# Substitutions in a minibinder against a DUF6894 protein

The binder covers a patch of the DUF6894 domain-containing protein from Bradyrhizobium where a strand edge, an acidic loop and one face of a helix come together. This surface offers backbone for hydrogen bonding, charges for pairing and nonpolar atoms for packing.

Target sequence: MPRFHFDIHEDSRLIKDEDGQNFANVEGARKEAMLTGTSIAREAFVAGRADHVVVDVREDEQTPCLRISIRLEVQELAGDQPRTIA

Starting minibinder, 84 residues long: HPSPYTRPINITEDEARALAAEHGFEFRAAEEGERTHYLIELPGEDVERILVRREPDGSILLNPLFADYLPPAARALHDALAAR

Co-folded model of the target and the binder:
């Protein structure tokens, strides 16, 4: 089975996946990256720890194969909230 | 929640294999240079999970990154390893 590594960025903080996990193909790794990325993002966003989570997936140590980017944007809407004026 | 980095645990390779067997798993060793990765197969998930690795100095390191997504039996093994 190919080995895929899942490096996580929470804003500027890098969590490098030195070991990886073995999947039959890239589709399995993609699903794992989506599960891991959305779970980490949910927790980080709610805790106010980050507003941008990226999962960089590498195949066989060094070959990039996909990137998942999840960004939280919160817009305050207070009726008369300035939007295009200062 | 977050344990983003591998950490050493106080266990020998033989003890780790015995612990895995107690939980219904057999570690498969994958040699990678001077490191050895220890994997379990999760049949029906088409995945092999790397739970621990052995460094060249003989230390055993636990990989917590994916612990939250392990099935209950595999999670129990991970937690038993983490308690060492």
């Amino acid at each position: 089975m190919p080995r895929f590594h899942f490096d996580i960025h929470e804003d500027s903080r890098l969590i490098k996946d030195e070991d990886g996990q073995n999947f039959a193909n890239v589709e399995g790794a993609r699903k794992e990256a989506m599960l891991t990325g959305t779970s980490i993002a949910r927790e980080a966003f709610v805790a106010g720890r980050a507003d941008h989570v990226v999962v960089d997936v590498r195949e066989d140590e060094q070959t990039p194969c996909l990137r998942i980017s999840i960004r939280l944007e919160v817009q305050e809407l207070a009726g008369d909230q300035p939007r295009t004026i200062a | 929640h977050p344990s983003p980095y591998t950490r050493p645990i106080n266990i020998t390779e033989d003890e780790a294999r015995a612990l895995a067997a107690e939980h219904g798993f057999e570690f498969r060793a994958a040699e990678e240079g001077e490191r050895t990765h220890y994997l379990i197969e999760l049949p029906g998930e088409d995945v092999e999970r790397i739970l621990v690795r052995r460094e060249p100095d003989g230390s055993i390191l636990l990989n917590p990154l994916f612990a939250d997504y392990l099935p209950p039996a595999a999670r129990a093994l991970h937690d038993a390893l983490a308690a060492r």

All structures and binding effects here are inferred by computation, not observed in experiments. Each round makes one substitution in the running best, initially the starting design, and is judged against it.

## Round 1: I to F at position 40

Problem: If the binder carries F at position 40, does its predicted binding get stronger?

Solution: No, it weakens sharply. Binder I40, in the second strand, has no steady target contact, yet the variant cannot be placed reliably on the target. The bulkier ring may disturb the binder's own packing.

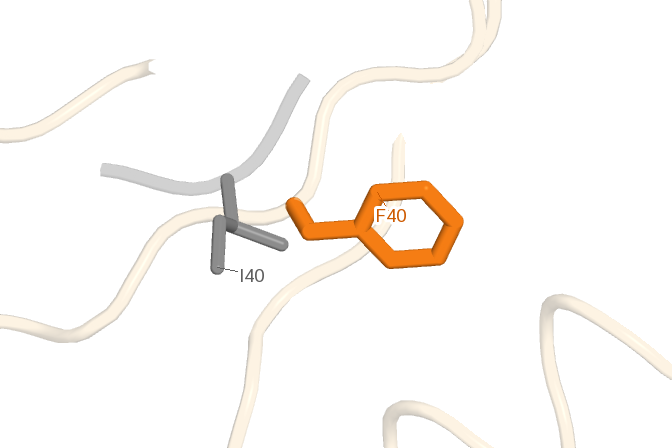
I to F at position 40, overlaid on the earlier pose, with the old side chain gray and the new orange; target residues, blue in other close-ups, are too distant to appear. Here and below, any dashes link polar atoms that lie close in one sampled model; the description keeps to bonds found in a majority of the models.

## Round 2: I to K at position 50

Problem: How does binding shift if the binder takes on K at position 50?

Solution: It is predicted to weaken greatly. Binder I50, in a loop, rests against target R3 and D19 and makes a backbone hydrogen bond to Q21. Lysine yields no dependable complex, perhaps because a charge suits this packed site poorly.

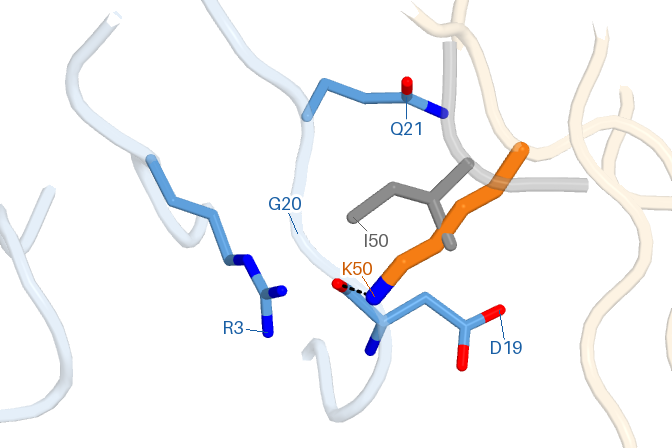
I to K at position 50, beside target R3, D19, G20 and Q21.

## Round 3: I to D at position 50

Problem: What happens to binding in the variant with D at position 50?

Solution: It likely drops steeply. Aspartate could in principle pair with target R3, but no credible binding arrangement emerges. Since both charges fare badly, isoleucine's nonpolar packing probably matters.

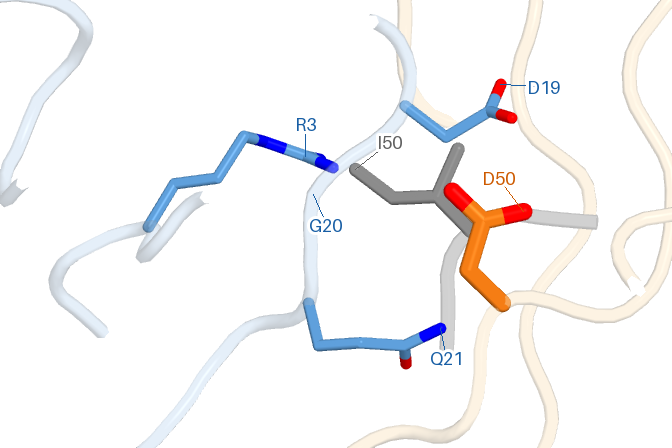
I to D at position 50, beside target R3, D19, G20 and Q21.

## Round 4: E to Q at position 32

Problem: If the binder carries Q at position 32, does it bind more strongly?

Solution: No, predicted binding stays about the same. Binder E32, in the first strand, forms a salt bridge with target R3, which glutamine only grazes. Binder L65 also loses target D17. The bridge seems dispensable, though the running best keeps E32.

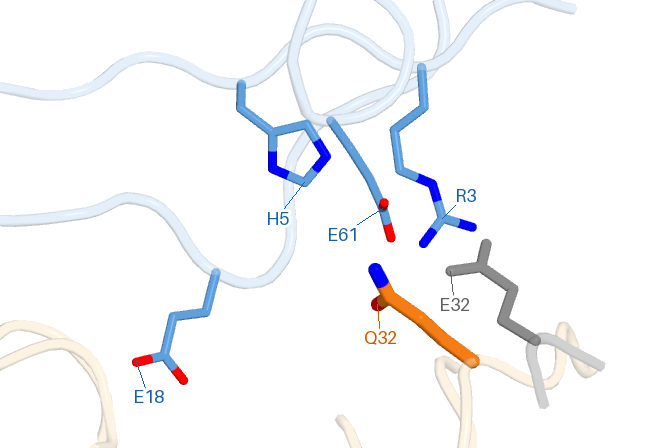
E to Q at position 32, near target R3, H5, E18 and E61.

## Round 5: R to K at position 49

Problem: How does binding shift with K at position 49?

Solution: It probably does not shift, so R49 stays. From the binder's third strand, either side chain forms a salt bridge with target E32, and lysine also touches Q21. The shared positive charge appears sufficient.

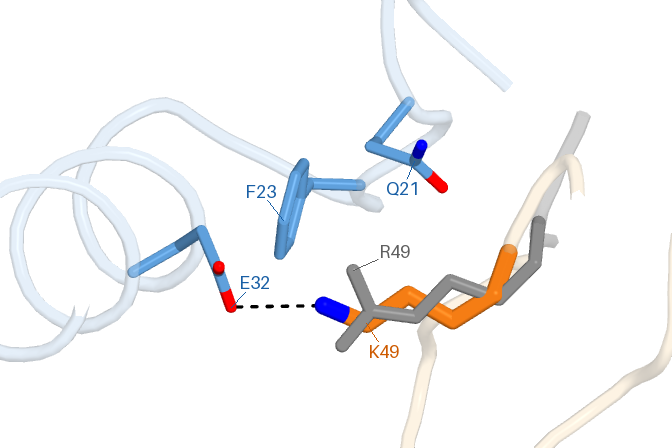
R to K at position 49, near target Q21, F23 and E32.

## Round 6: R to K at position 53

Problem: What happens to binding with K at position 53?

Solution: It likely falls a long way. Binder R53, in the fourth strand, forms salt bridges with target E18 and D19, whereas lysine leaves the binder's placement uncertain. Arginine's broad guanidinium group may span these acids better than a single amine can.

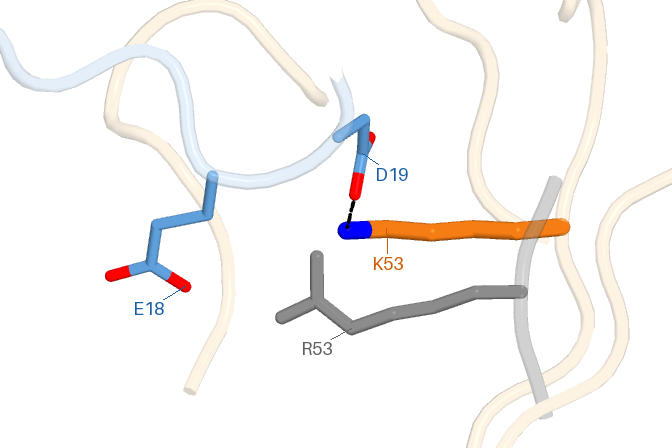
R to K at position 53, beside target E18 and D19.

## Round 7: L to F at position 81

Problem: If the binder carries F at position 81, does binding get stronger?

Solution: Yes, much stronger by prediction, and F81 joins the running best. Neither residue, in the binder's second helix, steadily touches the target, although binder F66 gains packing against target D17. Better internal packing is possible, but the contacts alone do not explain so large a gain.

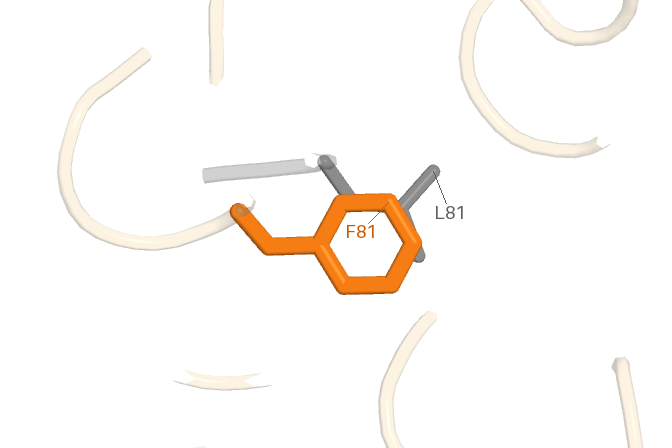
L to F at position 81, with no target residue near enough to draw.

## Round 8: E to V at position 48

Problem: How does binding shift if the binder takes on V at position 48?

Solution: It likely weakens a great deal. In the third strand, valine preserves the backbone pairing and packing with target N22 but cannot make glutamate's side-chain hydrogen bond to it. Binder F66 also loses target D17. Backbone pairing alone seems insufficient.

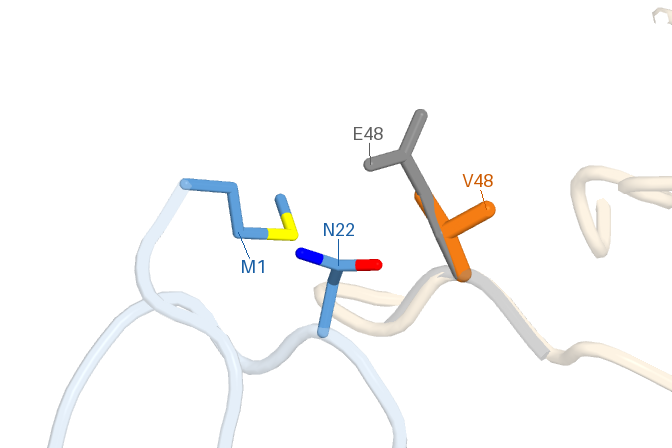
E to V at position 48, beside target M1 and N22.

## Round 9: D to S at position 46

Problem: What happens to binding with S at position 46?

Solution: It likely goes down sharply. This loop position keeps its backbone hydrogen bond with target A24. Elsewhere, binder H1, F66 and D68 lose contacts with target E43, D17 and S39, respectively, while binder Y69 gains a hydrogen bond to S39. Aspartate may help shape the loop and so seat the whole binder.

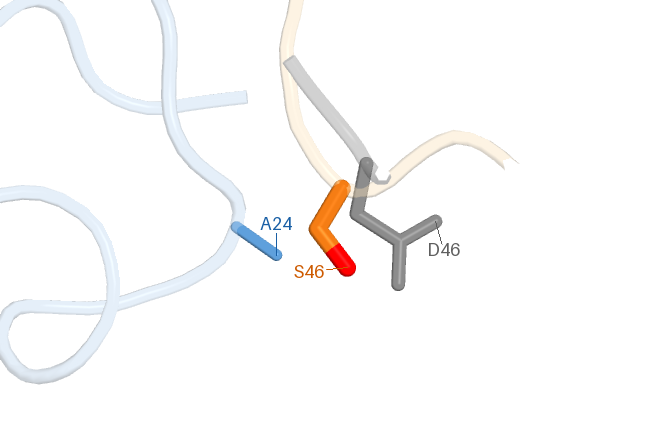
D to S at position 46, beside target A24.

## Round 10: F to Y at position 66

Problem: If the binder carries Y at position 66, does predicted binding strengthen?

Solution: No, it weakens instead. Binder F66 reaches from a loop to target F6, D17, Q21, E32 and T36. Tyrosine hydrogen-bonds to D17 but gives up packing there and against T36. Binder L65 and D68 also lose target T36 and S39, respectively. Accommodating the hydroxyl apparently costs more than it returns.

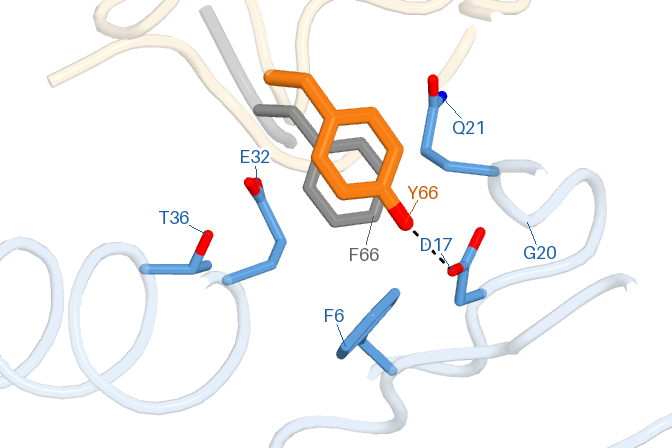
F to Y at position 66, among target F6, D17, Q21, E32 and T36.

## Round 11: Y to H at position 69

Problem: How does binding shift with H at position 69?

Solution: It probably strengthens, and H69 is carried forward. Binder Y69, in a loop, lies against L35 and S39 of the target helix. Histidine keeps the L35 packing and adds a hydrogen bond to its backbone, while binder L39 gains contact with target N22. The smaller ring may fit the helix better.

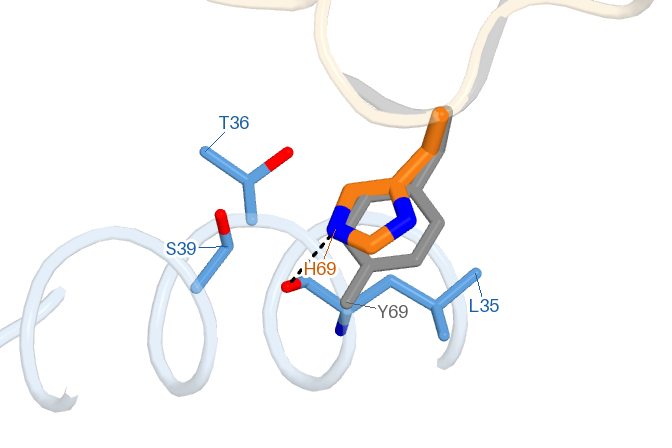
Y to H at position 69, beside target L35, T36 and S39.

## Round 12: I to N at position 50

Problem: What happens to binding with N at position 50?

Solution: It likely goes down. Asparagine adds hydrogen bonds to the backbone of target D19 and G20 but loses isoleucine's packing against R3. Binder L65 also loses target D17, and binder E32 approaches the like-charged target E61. As with lysine and aspartate, polarity seems a poor replacement for nonpolar bulk.

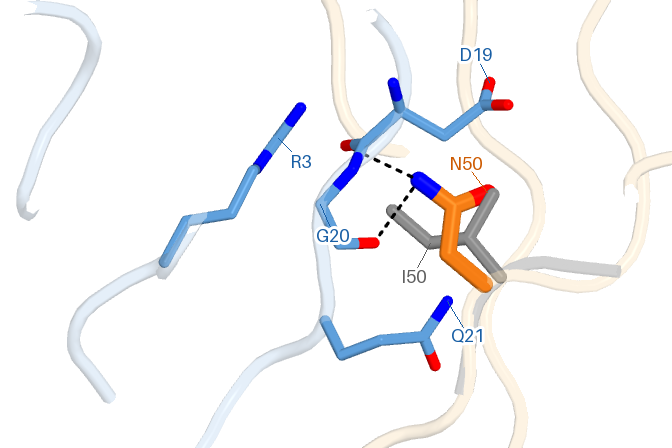
I to N at position 50, beside target R3, D19, G20 and Q21.

## Round 13: R to E at position 49

Problem: If the binder carries E at position 49, does binding get stronger?

Solution: No, it is expected to weaken severely. An acid replaces the salt-bridge partner of target E32, and no trustworthy complex results. Repulsion is a plausible cause, consistent with lysine being tolerated here.

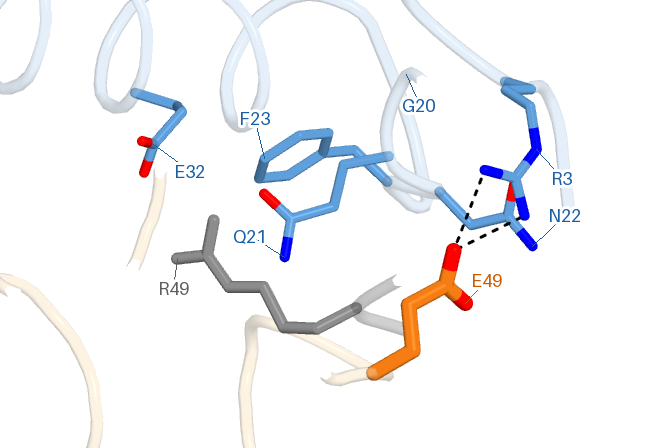
R to E at position 49, near target residues including Q21, F23 and E32.

## Round 14: E to Q at position 41

Problem: How does binding shift if the binder takes on Q at position 41?

Solution: It probably strengthens, and Q41 enters the running best. Binder E41, in the second strand, has no lasting target contact. Glutamine just brushes target M1, which binder E48 releases. These small contact changes leave the gain unexplained.

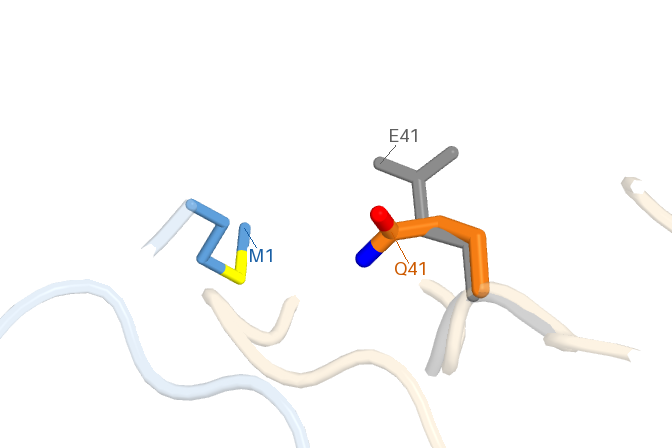
E to Q at position 41, near target M1.

## Round 15: F to N at position 66

Problem: What happens to binding with N at position 66?

Solution: It likely drops steeply. Asparagine still touches target E32 and T36 and hydrogen-bonds to the latter, but loses F6, D17 and Q21. It is presumably too small and polar to fill the ring's place.

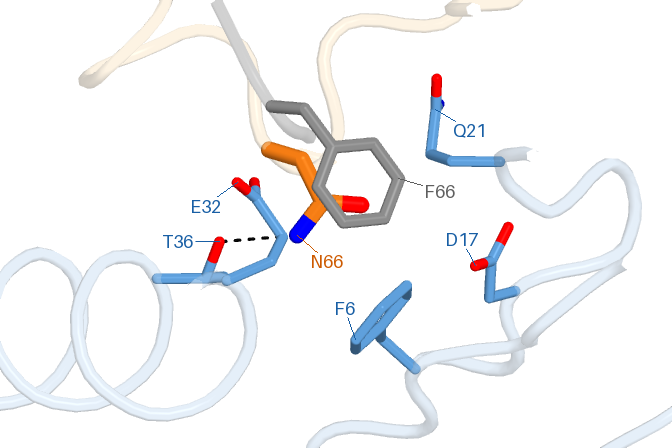
F to N at position 66, among target F6, D17, Q21, E32 and T36.

## Round 16: E to Q at position 48

Problem: If the binder carries Q at position 48, does predicted binding improve?

Solution: No, it weakens. Glutamine keeps glutamate's hydrogen bonds and packing with target N22 and adds contact with M1, so lost contacts are no explanation. Taken with valine's larger drop, this suggests that both negative charge and hydrogen bonding contribute.

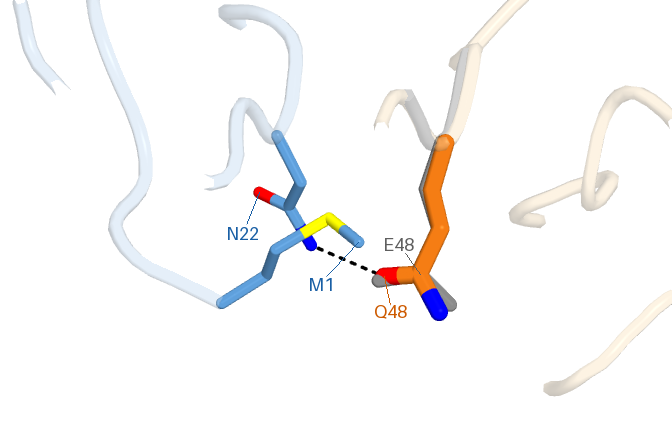
E to Q at position 48, beside target M1 and N22.

## Round 17: F to Y at position 66

Problem: How does binding shift with Y at position 66, now that the binder has H69 and Q41?

Solution: It likely weakens greatly. Tyrosine again trades packing against target D17 and T36 for a hydrogen bond to D17. A new contact between binder R49 and target Q21 does not appear to compensate.

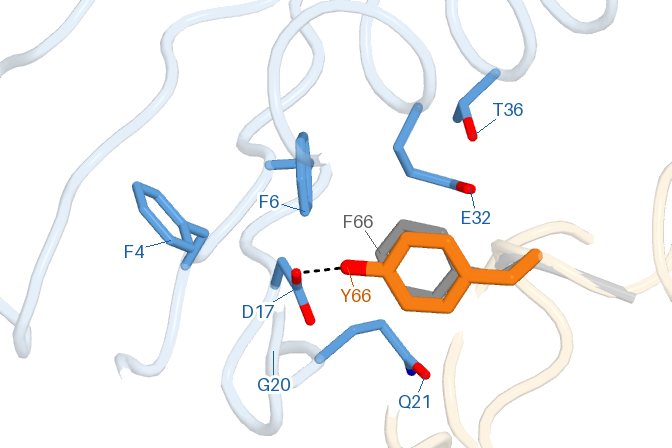
F to Y at position 66, among target residues including F6, D17, Q21 and T36.

## The resulting design and what this target wants

The best design combines L to F at position 81, Y to H at position 69 and E to Q at position 41. It is predicted to bind far better than the start, with a confidently modelled interface.

Final sequence: HPSPYTRPINITEDEARALAAEHGFEFRAAEEGERTHYLIQLPGEDVERILVRREPDGSILLNPLFADHLPPAARALHDAFAAR

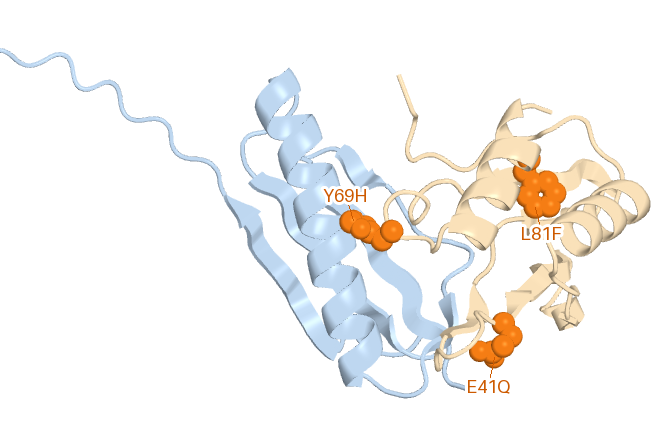
The final complex, with the target pale blue, the binder pale orange and the substituted side chains as orange spheres.

The predictions favor nonpolar anchors at binder F66, between the target's sheet and helix, and I50, against target R3 and D19. Around them, they favor arginine at binder position 53 for the acidic loop, a positive charge at 49 for target E32, and acidic residues at 46 and 48, where the backbones pair. Histidine at 69 suits the target helix, while binder F81 and Q41 help for less evident reasons.

The predictions argue against polar or charged residues at binder position 50, a hydroxyl or small amide at 66, lysine at 53, an acid at 49 and phenylalanine at 40. On this surface, they favor keeping the anchors' packing over exchanging it for new hydrogen bonds.